A lone tryptophan, on a loop near the end of the chain, stood out in a site otherwise made mostly of helices, where leucines and valines lay among histidines and arginines. The target was a histidine kinase from Rhodococcus coprophilus, or possibly one domain of it.

Target sequence: MAALIALGDSVRSRRALRDEMVRREQSARLEREREAASRVEHERLQIARDLHDLLAHTVSVISLHTDVASESLDDDPAPAHRSLSAVRDSCSRAVSELHATVEALRSPRRQHSRQWWMRPRTGWSRRP

Starting minibinder, 65 residues: DPADEAEEILEDSLNDALDAMTEAIDNHDDDDDDDDDTSIIISTATGNITSAIFKAMELIFLYLS

Backbone model:
Amino acid sequence: MAALIALGDSVRSRRALRDEMVRREQSARLEREREAASRVEHERLQIARDLHDLLAHTVSVISLHTDVASESLDDDPAPAHRSLSAVRDSCSRAVSELHATVEALRSPRRQHSRQWWMRPRTGWSRRP
Amino acid sequence: DPADEAEEILEDSLNDALDAMTEAIDNHDDDDDDDDDTSIIISTATGNITSAIFKAMELIFLYLS
Repeated sequence: MAALIALGDSVRSRRALRDEMVRREQSARLEREREAASRVEHERLQIARDLHDLLAHTVSVISLHTDVASESLDDDPAPAHRSLSAVRDSCSRAVSELHATVEALRSPRRQHSRQWWMRPRTGWSRRP
Repeated sequence: DPADEAEEILEDSLNDALDAMTEAIDNHDDDDDDDDDTSIIISTATGNITSAIFKAMELIFLYLS
């Protein structure tokens, strides 16, 4: 009698432990998935903030140097051309950083899987 | 794709505005020309750049949504 009761308790105890271990594994898996999704969302928001700051800085550079160019309208155009050269450099950097940011936002897994030259960008060439 | 549109709009608008401002400065010293005409061209091109930047930001927000 006592041995059969002890065996029954041991079997129930092992089943209960196994069930608890399964529940812990499922809960840990769900927690890891939630954390990963939270990290992805935080990263995307940070990238968008960095892009916004870059474009706002670019507007400030353009405004500064176009004001300088307008004030430099006299017989010597060299100061105005230097200011426009600074604007062109800032715009070039902004376009390059926008491209890199867009690729990062699409998918980290796909960031380098499709090359930009495979897109029909030249078919939409600038207007004459 | 809003992201591709943002890239194209920004690049095209910036290059067009810079070219317009450069030409306006190069032509400024013609006889009988006025500083006001050149300043208007520069101001218009600056406004076009600003509008293109805000449009690109709008398209990026659509992409993130």

Every structure and outcome described here was computed, and none was measured.

The binder laid two helices along the target. In the first, L10, L14, L18, M21 and I25 formed a nonpolar stripe, while the binder's D1, D4 and D19 made salt bridges to target arginines. After an acidic loop, the second helix ran back along the site, presenting I42, I49, I53, M57 and I60. This design served as the first lead, and each mutant was built on, and compared with, the lead current at the time.

## Mutant 1: L14Y and I49K

With L14Y and I49K, predicted binding came out far weaker than for the current lead. The binder's L14, in the first helix, had rested against target C91, and I49, in the second, against target I62. The mutant could not be placed reliably on the target, so its new contacts were unknown. A bulky tyrosine may have crowded the interface, and a lysine would be costly to bury against isoleucine, but the two effects could not be separated. Both mutations were dropped.

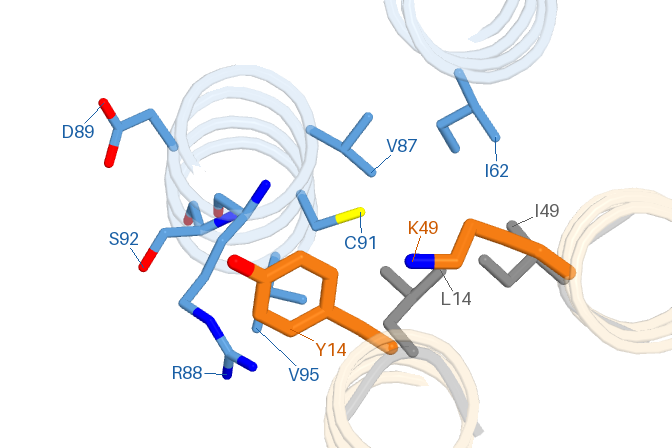
L14Y and I49K are overlaid on the earlier design's pose, with old side chains in gray, new ones in orange and target residues, including I62 and C91, in blue. Dashes in these pictures mark polar contacts in a single prediction; only those that persist from model to model count as bonds in the text.

## Mutant 2: Y63E

The Y63E variant was predicted to engage the target about as strongly as the current lead did. Near the end of the binder's second helix, Y63 had lain against target L105 and R106. Glutamate only grazed R106, while a hydrogen bond appeared elsewhere, between binder T46 and target T66. The tyrosine's packing seemed dispensable, and placing an acid near an arginine was not enough to produce a salt bridge. The lead kept Y63.

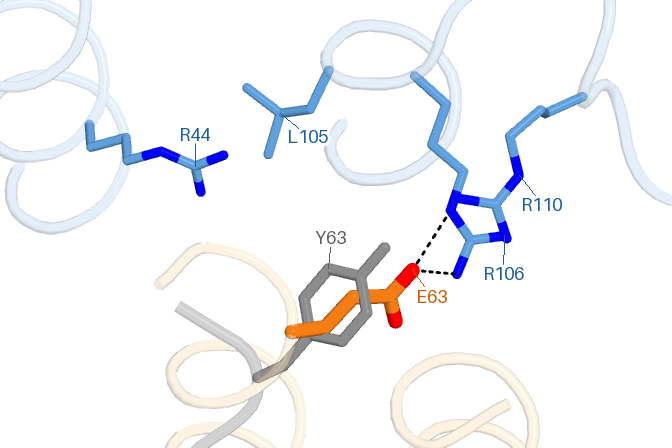
Y63E is shown with target R44, L105, R106 and R110.

## Mutant 3: D1I

The D1I variant was expected to bind more weakly than the current lead. At the binder's amino terminus, D1 had formed a salt bridge with target R106, which isoleucine hardly reached. A nonpolar side chain cannot balance an arginine's charge, so the lost pairing was the likely cause. D1 stayed.

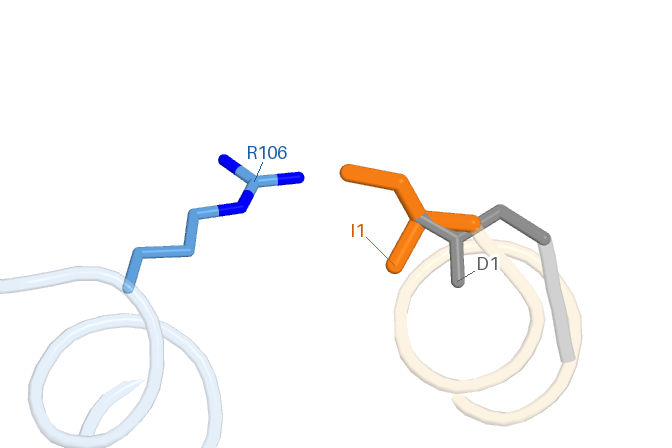
D1I is shown beside target R106.

## Mutant 4: E7Q and D26K

With E7Q and D26K, both in the first helix, computed binding was weaker than for the current lead. Binder Q7 did what E7 had done, lying against target L98, H99 and V102 and hydrogen bonding to H99. Binder D26 had hydrogen bonded to target H81, whereas K26 found no lasting partner. That pointed toward D26K, although E7Q also removed a negative charge and neither mutation was tried alone. Neither was kept.

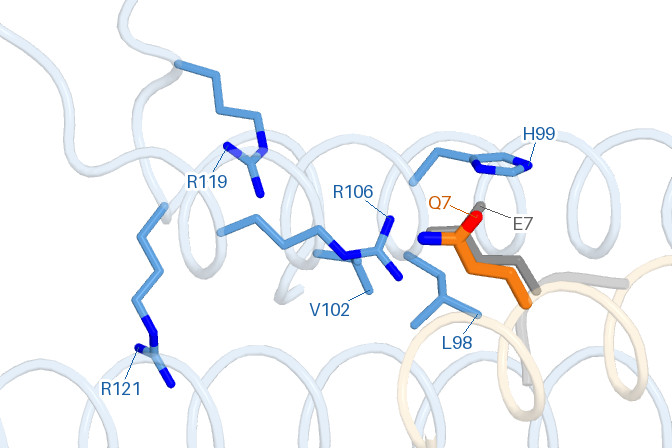
E7Q is shown with nearby target residues, including L98, H99 and V102.

## Mutant 5: D12I

In the model, the D12I variant engaged the target about as strongly as the current lead did. Position 12 lay in the binder's first helix, but neither aspartate nor isoleucine held a persistent contact with the target there. Added hydrophobic surface generally offers little unless it has something to cover. The lead was unchanged.

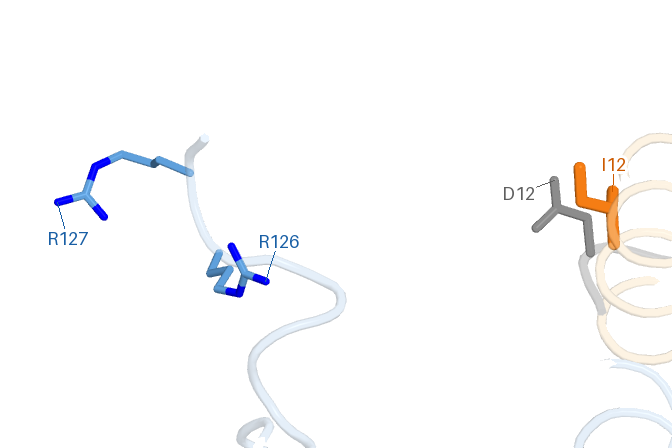
D12I is shown with target R126 and R127.

## Mutant 6: H28N

The H28N variant was expected to bind about as tightly as the current lead. In the loop after the binder's first helix, H28 had leaned on target L73. Asparagine instead made a hydrogen bond to the backbone of L73, and binder T46 came against target T66. Exchanging packing for a polar contact appeared to be an even trade, and H28 remained.

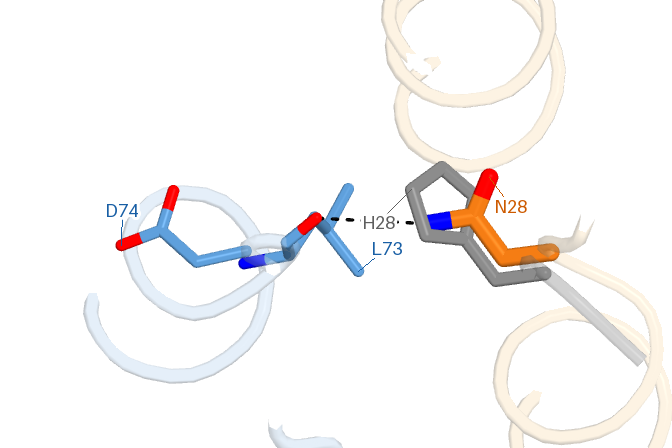
H28N is shown beside target L73 and D74.

## Mutant 7: I53F

With I53F, predicted binding came out stronger than for the current lead. Midway along the binder's second helix, I53 had touched target L55 and V59. Phenylalanine kept L55, left V59 and reached target T58, C91 and A94, thereby spanning two helical stretches of the target. The larger, flat ring probably filled nonpolar space that isoleucine could not.

The surrounding interface also adjusted. Binder F54 met target L55 and binder I60 met target V102, while the binder's A3, E7 and I49 lost their packing against target V102, L98 and I62, respectively. The I53F mutant became the current lead.

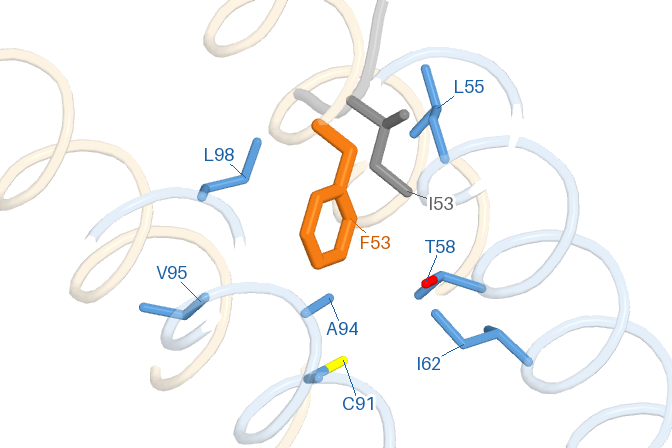
I53F is shown among target residues including L55, T58, C91 and A94.

## Mutant 8: M21N and D35N

The M21N and D35N variant was predicted to engage the target far less strongly than the current lead did. Binder M21, in the first helix, had bridged target T66 and L84, and the shorter asparagine reached only L84. In the second helix, binder D35 had just brushed target L73, while N35 hydrogen bonded to target D74.

Asparagine is polar and a poor helix former, so it may have suited position 21 badly. Still, the contact changes were modest for so large a drop, and D35N could not be ruled out. Both mutations were discarded.

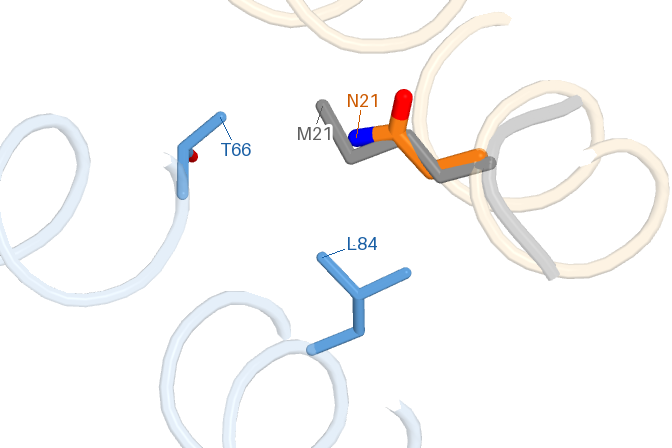
M21N is shown with target T66 and L84.

## Mutant 9: I25V and I42L

The I25V and I42L variant was expected to bind more tightly than the current lead. In the first helix, binder V25 preserved the contacts of I25 with target A80, H81 and L84. In the second, binder I42 had sat against target T66, whereas L42 lay against A69 and S70. Binder T46 gained a hydrogen bond to target T66, binder F53 exchanged target T58 for V95, and binder F54 reached target H52.

Leucine branches farther from the backbone than isoleucine and favors helices more, which may have let the second helix settle better. The gain nevertheless belonged to the pair, and both mutations joined I53F in the current lead.

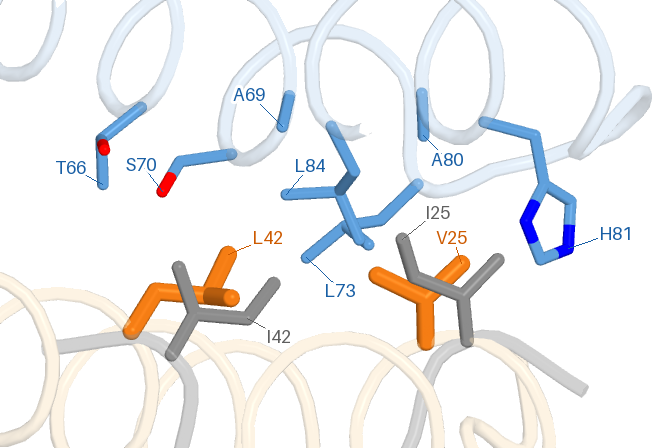
I25V and I42L are shown with target residues including T66, A69, S70, A80, H81 and L84.

## Mutant 10: F53E

With F53E, modelled binding fell below that of the current lead. The binder's ring had covered target L55, C91, A94 and V95, but glutamate touched only L55 and T58. Among other shifts, binder M21 lost target T66, and the binder's A3, E7 and L10 gained packing around target L98 and V102. Together with I53F, this suggested that position 53 needed nonpolar bulk, which a water-seeking carboxylate could not supply. F53 was retained.

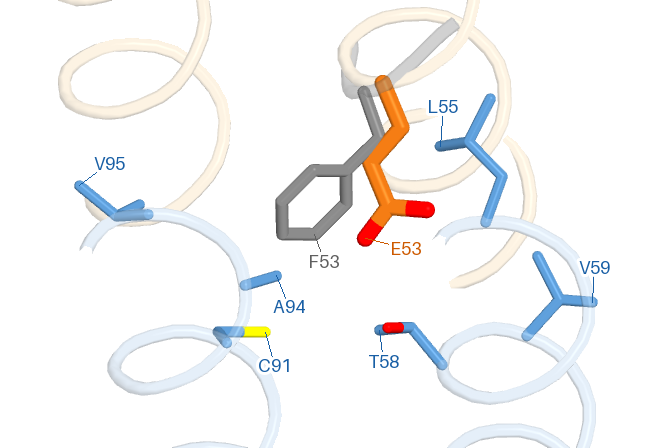
F53E is shown with target L55, T58, V59, C91, A94 and V95.

## Mutant 11: D30Y and M57I

The D30Y and M57I variant was computed to engage the target about as strongly as the current lead did. In the binder's loop, D30 had touched target D74 and sat near the like charge of D75. Tyrosine removed that repulsion and spread over target L73, D74, D75 and P77. In the second helix, binder M57 had contacted target L51, H52 and L55, and isoleucine let go of H52. The two mutations may have offset each other, or each may have mattered little. Neither was adopted.

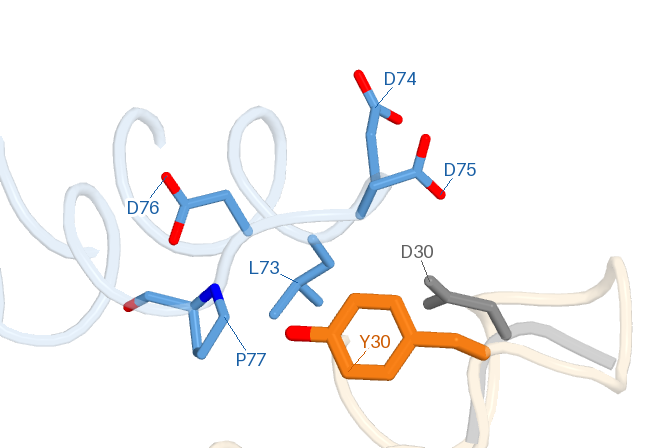
D30Y is shown with target L73, D74, D75, D76 and P77, with the old binder overlaid on the new pose.

## Mutant 12: N15H

The N15H variant was expected to bind about as tightly as the current lead. Binder N15, in the first helix, had rested on the target's loop tryptophan, W124. Histidine gave this up and only skimmed target R121, while binder T22 gained a hydrogen bond to target R88. The tryptophan contact was apparently either minor or compensated, and N15 stayed.

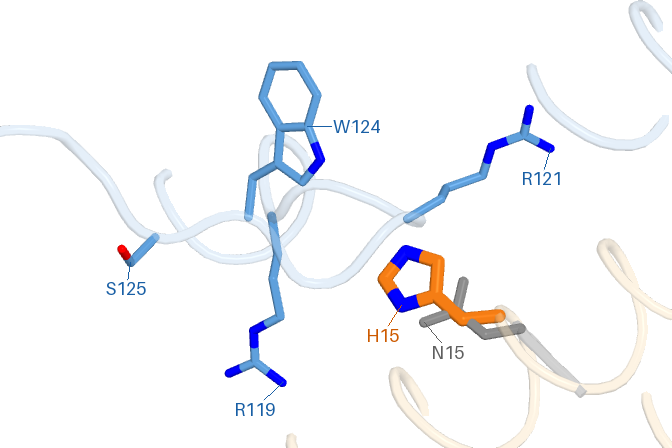
N15H is shown with target R119, R121, W124 and S125.

## Mutant 13: D30F and F61Y

With D30F and F61Y, predicted binding came out about equal to that of the current lead. Binder F30 left the aspartate's place by target D74 and D75 and lay across S72, L73, D76, P77 and A80. Late in the second helix, binder F61 had nestled among target I47, A48, L51 and L105. Tyrosine kept only A48, adding a hydrogen bond to its backbone. Once again a ring at position 30 broadened the loop's contacts without net benefit, though lost packing at position 61 could have masked a gain. The lead did not change.

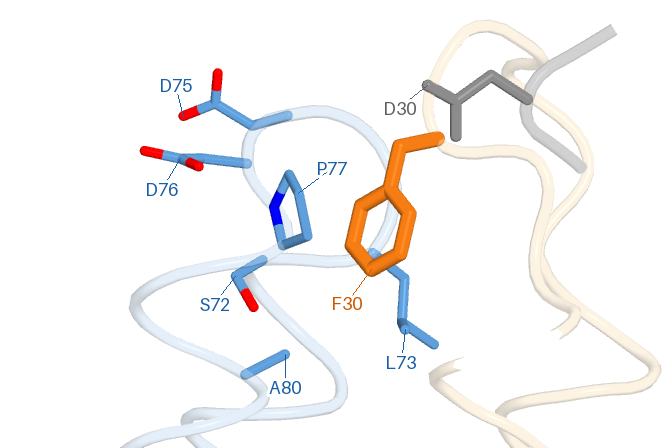
D30F is shown with target residues including S72, L73, D76, P77 and A80, with the old binder overlaid on the new pose.

## Mutant 14: M57E

The M57E variant was predicted to engage the target more strongly than the current lead did. Binder M57 had lain against target L51, H52 and L55. Glutamate lost L51 but stayed against H52 and L55, and it added a hydrogen bond to H52. Elsewhere, the binder's E7 and I49 regained target L98 and I62, while its F53 and F61 lost target V95 and I47.

Glutamate probably suited this spot because its methylene groups could pack while its carboxylate paired with the histidine, something neither methionine nor isoleucine could offer. At position 53, one helical turn away, the same residue had made no such bond. M57E was carried into the current lead.

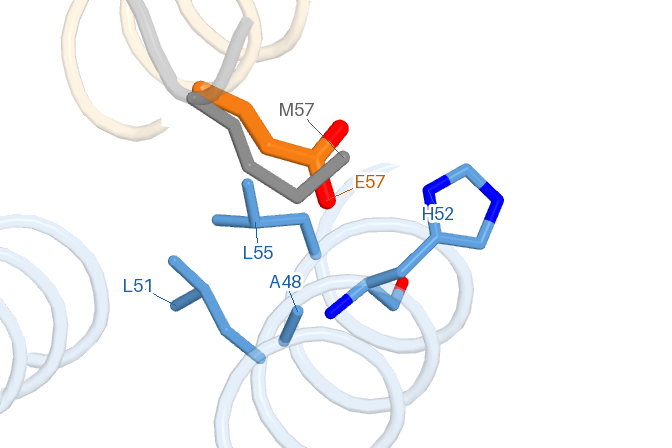
M57E is shown with target A48, L51, H52 and L55.

## Mutant 15: D29E and S39K

The D29E and S39K variant was expected to bind about as tightly as the current lead. In the binder's loop, D29 had lacked a stable partner, and the longer E29 touched target P77 and hydrogen bonded to H81. In the second helix, binder K39 settled against target S70 and L73, which serine had scarcely reached. Meanwhile, binder D30 lost its hydrogen bond to the backbone of target D75. That loss, or the cost of ordering flexible side chains, may have cancelled the new contacts. Both mutations were left out.

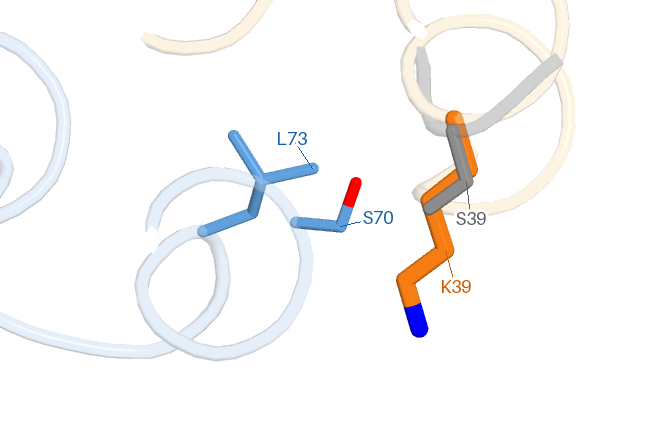
S39K is shown beside target S70 and L73.

## Mutant 16: M21E

With M21E, computed binding was about level with that of the current lead. Like asparagine earlier, binder E21 kept target L84 and lost T66. This time the backbone of binder L18 and binder T22 gained hydrogen bonds to target R88, and binder F53 regained target V95, although L18 lost target V87. Losing T66 was therefore unlikely to explain, by itself, the large drop with M21N and D35N. The lead kept M21.

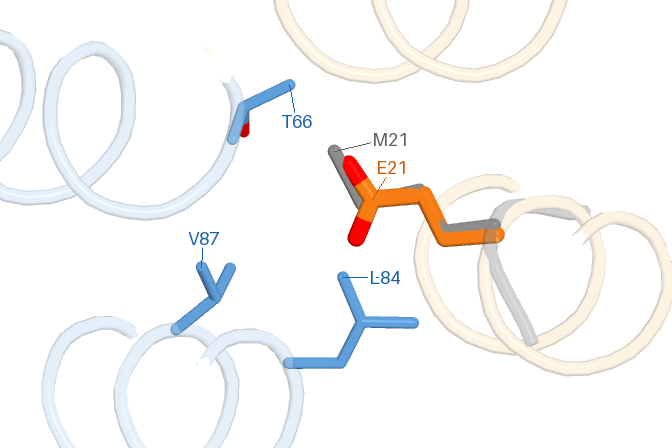
M21E is shown with target T66, L84 and V87.

## The resulting design

The best design overall was mutant 14, which carried I25V, I42L, I53F and M57E. It was predicted to bind far more strongly than the starting design, and its interface was modelled with confidence.

Final sequence: DPADEAEEILEDSLNDALDAMTEAVDNHDDDDDDDDDTSIILSTATGNITSAFFKAEELIFLYLS

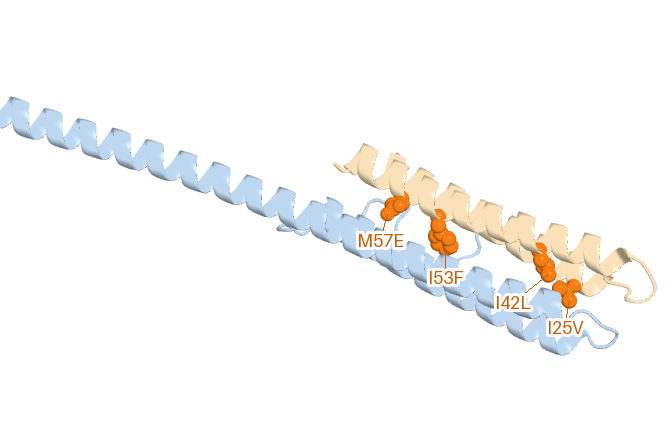
The whole final complex is shown with the target in pale blue, the binder in pale orange and the side chains that differ from the start as orange spheres.

The predictions favored a nonpolar core with well-matched polar partners around it. The clearest preferences were an aromatic ring at binder position 53, against target L55, C91 and A94, and a glutamate at position 57, hydrogen bonded to target H52. Valine at binder position 25 and leucine at 42 were favored as a pair, and the binder's L14, L18, I49, F54, I60 and F61 supplied much of the remaining packing. An acid was preferred at binder position 1, facing target R106, and the best design also kept the acids D4, D19 and D26 opposite target R106, R88 and H81.

The predictions argued against glutamate at binder position 53 and isoleucine at position 1, and against the pairs L14Y with I49K, M21N with D35N, and E7Q with D26K. Mutants with extra contacts from binder loop positions 28 to 30 brought no net predicted gain, so the better prospects lay in matching shape and hydrogen bonding along the helices.